Engineer: What surface does this minibinder cover on Immunity protein 22 from Pseudomonas? Here are the sequences.

Target: MQEDYWPFHLFGATFASEAEAQQFVFEQWEPQPLETASDSVYSAWEERNPTWRLSEELGFHMDSDFVELANNPEDLIAQIQSPSERESVAATATAFTHLILVGMNAMWGDRRSASTQLESPVRSPESTATFTYLGKFN

Starting binder, 82 residues: MRLRDLLLLILDPILERMVRSGRNEAEFIFEYEGLRFPVIAIMDGDRIRFSFEYRGYRVYALAIYDPDTDKYFVRVLDKVRV

Analyst: It covers a target strand around E68, a helix carrying D75, L76, A78 and Q79, and nearby loops. Those loops present the aromatic W6, F26 and F66 and the acidic D63 and D65. All structures and binding outcomes here are computed, not measured.

Engineer: Each design is compared with the parent, the best one so far. How does D68->N fare, in a binder loop?

Analyst: It is favored by the calculation and becomes the parent. Neither the aspartate nor the asparagine holds a steady contact with the target, so the contacts don't explain it. Shedding a negative charge may help against an acidic surface.

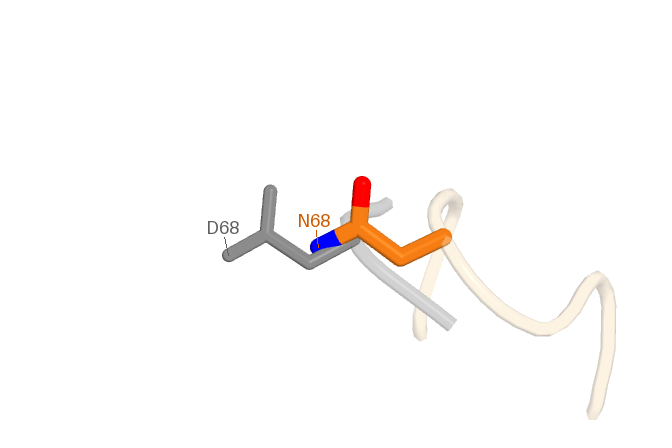
The binder edit D68->N, with the old side chain gray and the new one orange; target residues, blue in close-ups, are too distant to appear here. Each close-up shows one of several predicted models, with close polar atoms joined by dashes; only those that persist from model to model count as bonds in the text.

Engineer: What about R2->E, in the loop at the binder's N-terminus?

Analyst: The calculation disfavors it, so R2 stays. The arginine lies against target F26 and hydrogen-bonds to the backbone of target V67, whereas glutamate finds no lasting partner. Binder R4 takes over the V67 bond, but that apparently falls short of compensating, and binder I64 also loses touch with target A78.

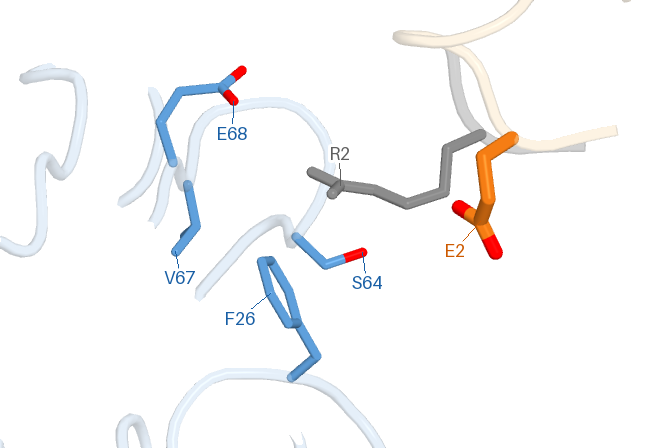
The binder edit R2->E, with target F26, S64, V67 and E68.

Engineer: And R75->F, on the binder's fifth strand?

Analyst: That is strongly disfavored. In the parent, the arginine rests against target E68, Q79 and L101 and hydrogen-bonds to Q79. With phenylalanine, the binder cannot be placed reliably. The site probably needs a flexible chain with a polar tip, which a rigid ring cannot supply.

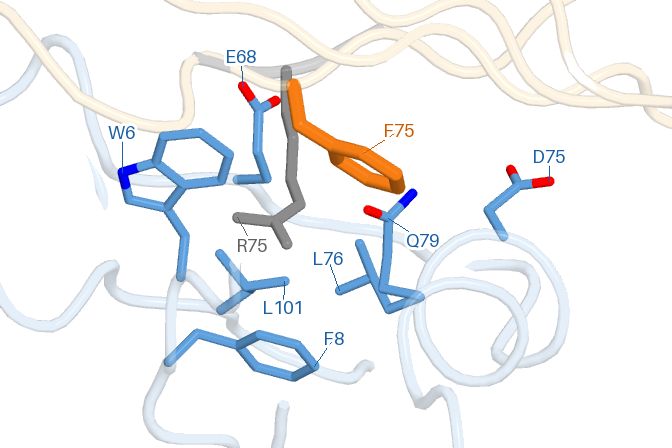
The R75->F variant laid onto the parent's pose, with target residues including E68, Q79 and L101.

Engineer: What does R49->E do on the binder's third strand?

Analyst: The calculation is about indifferent, and the parent is kept. The arginine's contact with target D4 goes, and glutamate makes no steady replacement. Elsewhere, binder R75 gains a hydrogen bond to the target W6 backbone but stops packing against Q79, and binder R2 loses its bond to target V67. These changes may roughly cancel.

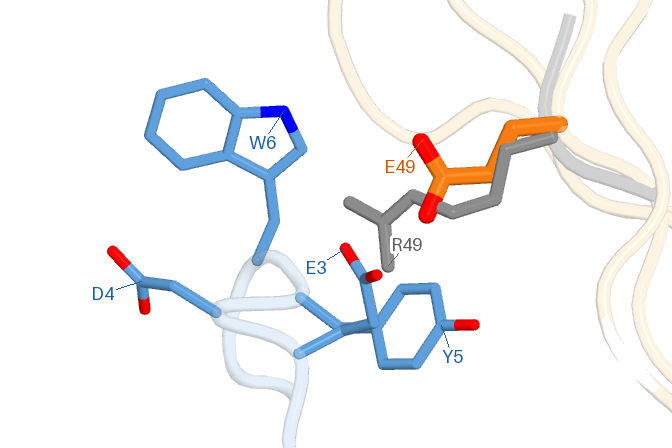
The binder edit R49->E, with target E3, D4, Y5 and W6.

Engineer: Back on the fifth strand, how is D78->S?

Analyst: It is heavily disfavored by the calculation. The aspartate sits against target W6 and hydrogen-bonds to both W6 and N105, while the serine design has no dependable binding arrangement. Serine can hydrogen-bond too, but it may lack the reach or charge to replace the carboxylate.

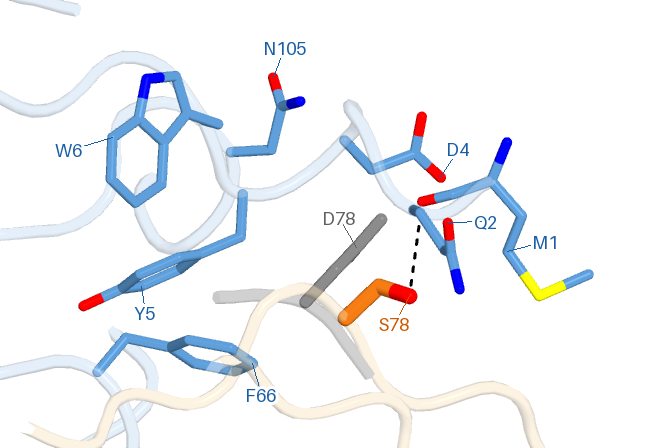
The binder edit D78->S, with target residues including W6, F66 and N105.

Engineer: What happens with R47->E, on the third strand?

Analyst: The calculation disfavors it by a wide margin. The arginine donates a hydrogen bond to the backbone of target A78, despite lying near the similarly charged target R86. Reversing the charge looks attractive on paper, but leaves the binder's placement uncertain. Glutamate cannot donate that bond, which may matter more than the repulsion.

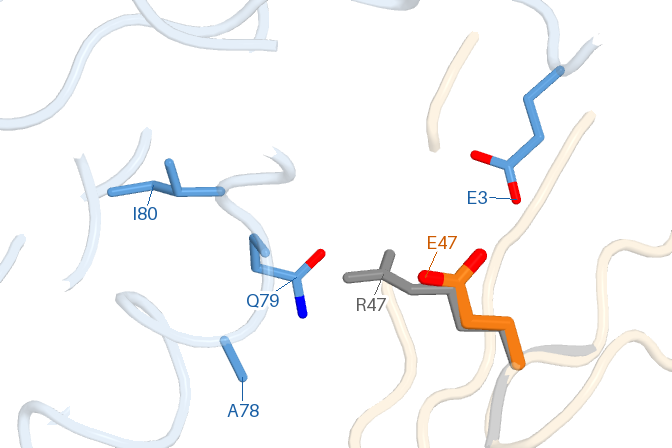
The R47->E variant laid onto the parent's pose, with target E3, A78, Q79 and I80.

Engineer: And R47->V at the same position?

Analyst: It is disfavored, so R47 remains. The binder shifts, and the valine settles against target W6. Binder R4 gains packing with target E68, but binder I64 leaves target A78 and binder F73 leaves target E68 and L76. This suggests the arginine helps hold the binder in register on the target helix.

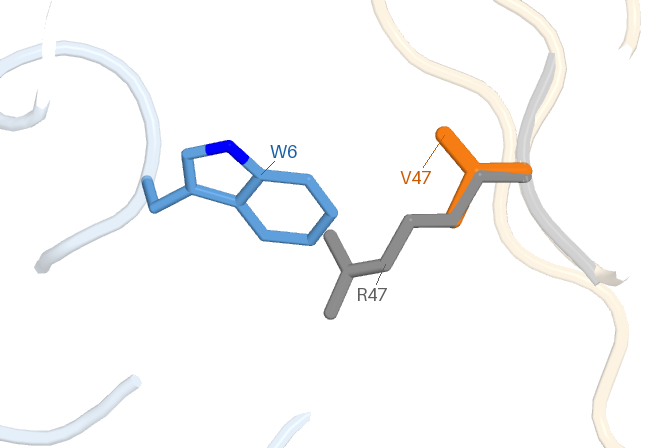
The edit R47->V, with the old binder laid onto the new pose and target W6 drawn.

Engineer: How does F73->K do, on the fifth strand?

Analyst: This design is strongly disfavored. The phenylalanine ring nestles among target E68, D75 and L76, and with lysine no trustworthy pose emerges. Although the neighboring acids might seem to invite a positive charge, the ring's broad packing surface appears to count for more.

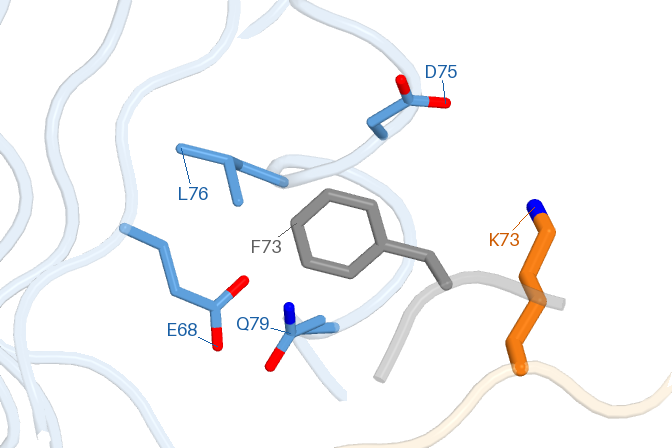
The binder edit F73->K, with target E68, D75, L76 and Q79.

Engineer: What about I64->V, on the fourth strand?

Analyst: The calculation favors it, and it joins D68->N in the parent. Valine covers target A78 and Q79 as isoleucine does. Binder R47 gains a hydrogen bond to the target Q79 backbone, while binder D78 loses its packing against target W6. The smaller side chain may let the target helix sit closer.

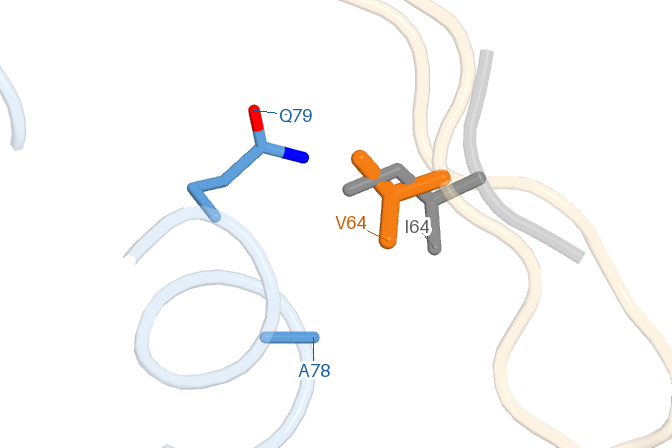
The binder edit I64->V, with target A78 and Q79.

Engineer: And V76->K, on the fifth strand?

Analyst: That one is sharply disfavored by the calculation. The valine presses against target F66, and the lysine design cannot be docked with confidence. A long, charged side chain is probably a poor substitute for a compact hydrophobic one beside that ring.

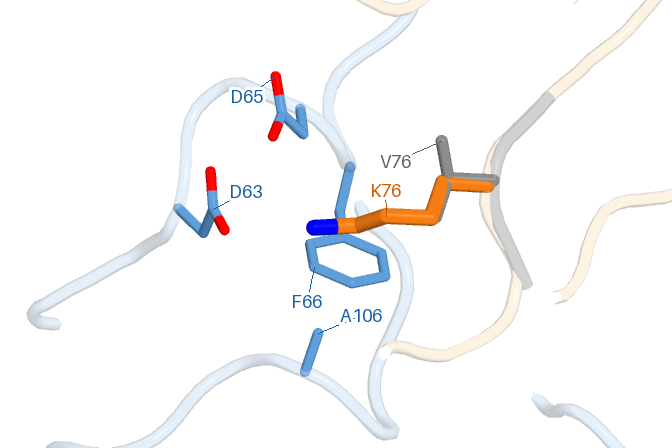
The V76->K variant laid onto the parent's pose, with target D63, D65, F66 and A106.

Engineer: How does R47->Y compare with the parent?

Analyst: It is disfavored. In this parent, the arginine hydrogen-bonds to the backbone of target A78 and Q79, whereas tyrosine only grazes target A78 and Q81. Its hydroxyl can donate a hydrogen bond, but the stiff ring presumably cannot aim it at that backbone.

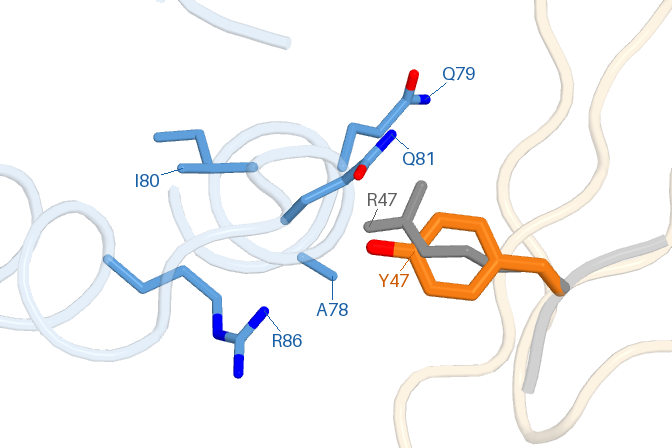
The binder edit R47->Y, with target A78, Q79, I80, Q81 and R86.

Engineer: What does V64->Q do?

Analyst: The calculation strongly disfavors it. The valine's packing against target A78 and Q79 gives way to a glancing contact with Q81, and binder R47 loses its bonds to the target backbone. New contacts from binder R49 to target D4 and binder L77 to target N105 don't rescue it. Glutamine may be too long for this spot.

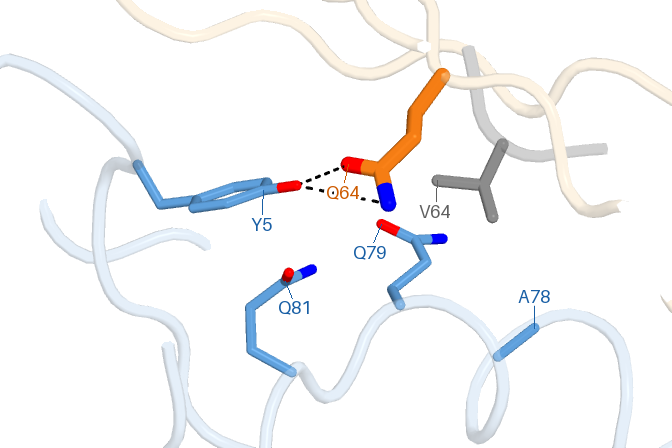
The binder edit V64->Q, with target Y5, A78, Q79 and Q81.

Engineer: And V64->T?

Analyst: It comes out about level, so valine stays. Threonine trades the packing against target A78 and Q79 for a hydrogen bond to Q79, and binder R49 loses a contact with target W6. Since threonine has nearly valine's shape, size seems to matter more here than polarity.

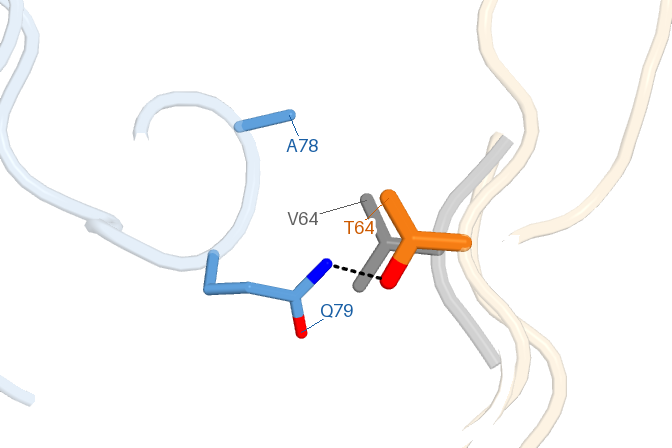
The binder edit V64->T, with target A78 and Q79.

Engineer: What is the result for R47->K?

Analyst: Lysine is disfavored by the calculation. It leans on target Y5 and makes none of arginine's bonds to the backbone of target A78 and Q79. Meanwhile, target W6 gains packing from binder D78 and loses it from binder R49. Positive charge alone seems insufficient without arginine's broad, hydrogen-bonding guanidinium group.

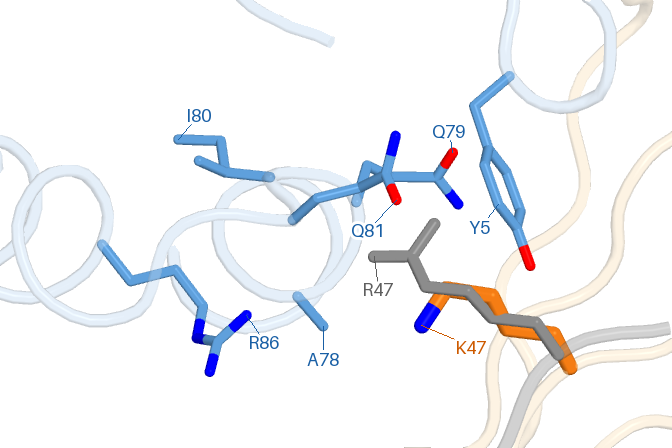
The binder edit R47->K, with target residues including Y5, A78 and Q79.

Engineer: How about F73->R?

Analyst: It is disfavored by a large margin. The arginine forms salt bridges with target E68 and D75, lies against D75 and hydrogen-bonds to the target L69 backbone. However, the phenylalanine's packing with target E68 and L76 is gone, as is its backbone hydrogen bond to target Q79. As with lysine, charge apparently cannot replace the ring's fit.

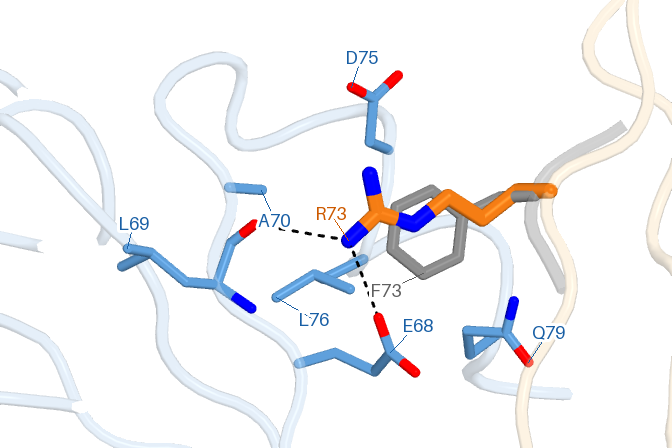
The binder edit F73->R, with target residues including E68, L69, D75, L76 and Q79.

Engineer: What does D66->N do, on the fourth strand?

Analyst: The calculation favors this edit, and it is carried forward. The aspartate sits near the negative charges of target E74 and D75, while asparagine hydrogen-bonds to D75. Binder L77 also gains a backbone hydrogen bond to target N105. The likely benefit is replacing repulsion with a bond at almost the same side-chain size.

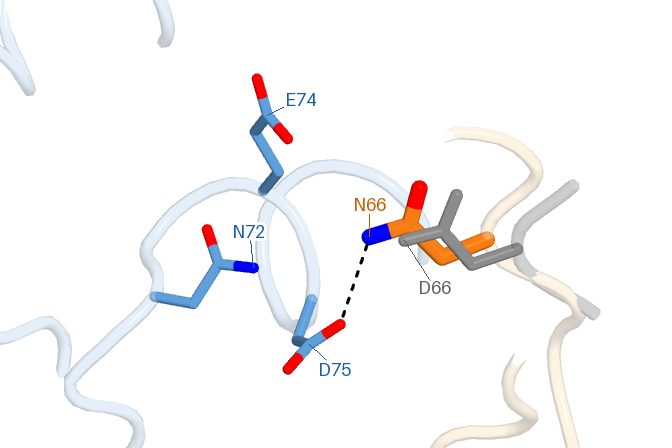
The binder edit D66->N, with target N72, E74 and D75.

Engineer: And R49->F, on the third strand?

Analyst: It is favored and becomes the parent. Both side chains lie against target W6, so the contacts alone don't explain the difference. An aromatic ring may simply fit the tryptophan better than a flexible, charged chain, which is consistent with arginine and glutamate faring about equally.

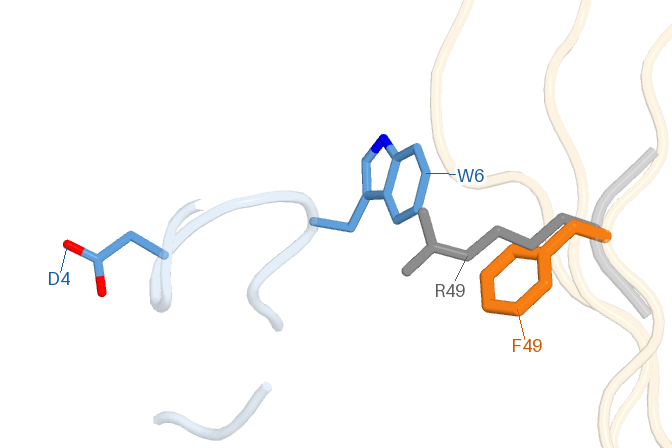
The binder edit R49->F, with target D4 and W6.

Engineer: Which design ranks highest overall?

Analyst: The one carrying R49->F/I64->V/D66->N/D68->N. The calculation favors it greatly over the start, and its interface is predicted with confidence. In this model, binder N68 also touches and hydrogen-bonds to target E74.

Its sequence is: MRLRDLLLLILDPILERMVRSGRNEAEFIFEYEGLRFPVIAIMDGDRIFFSFEYRGYRVYALAVYNPNTDKYFVRVLDKVRV

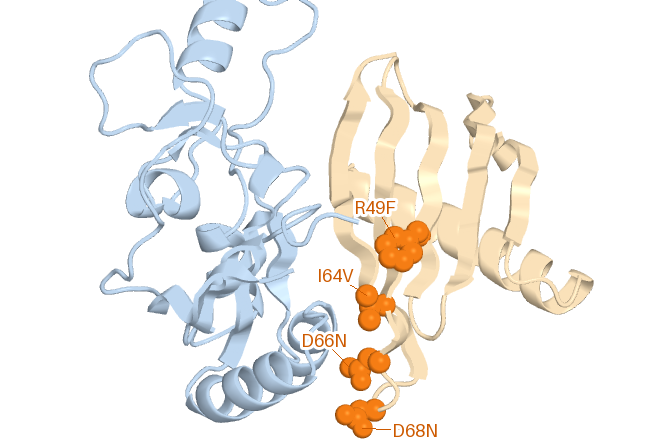
The whole final complex, with the target pale blue, the binder pale orange and the side chains of R49->F/I64->V/D66->N/D68->N as orange spheres.

Engineer: So what does this target want from a binder?

Analyst: The predictions favor an interface built on the binder's fifth strand. There, aromatic F73 packs against target E68, D75 and L76, R75 reaches target Q79 and L101, hydrophobic V76 meets target F66, and D78 bonds to target N105. They also favor arginines at binder positions 2 and 47, where they hydrogen-bond to the target's backbone.

Around that core, the calculation prefers a small branched residue at binder position 64, phenylalanine at 49 against target W6, and neutral asparagines at binder positions 66 and 68 beside target D75 and E74. It argues against aspartate facing that acidic patch, a long side chain like glutamine at binder position 64, and trading the packing at binder position 73 or 76 for a positive charge, even with target acids close by.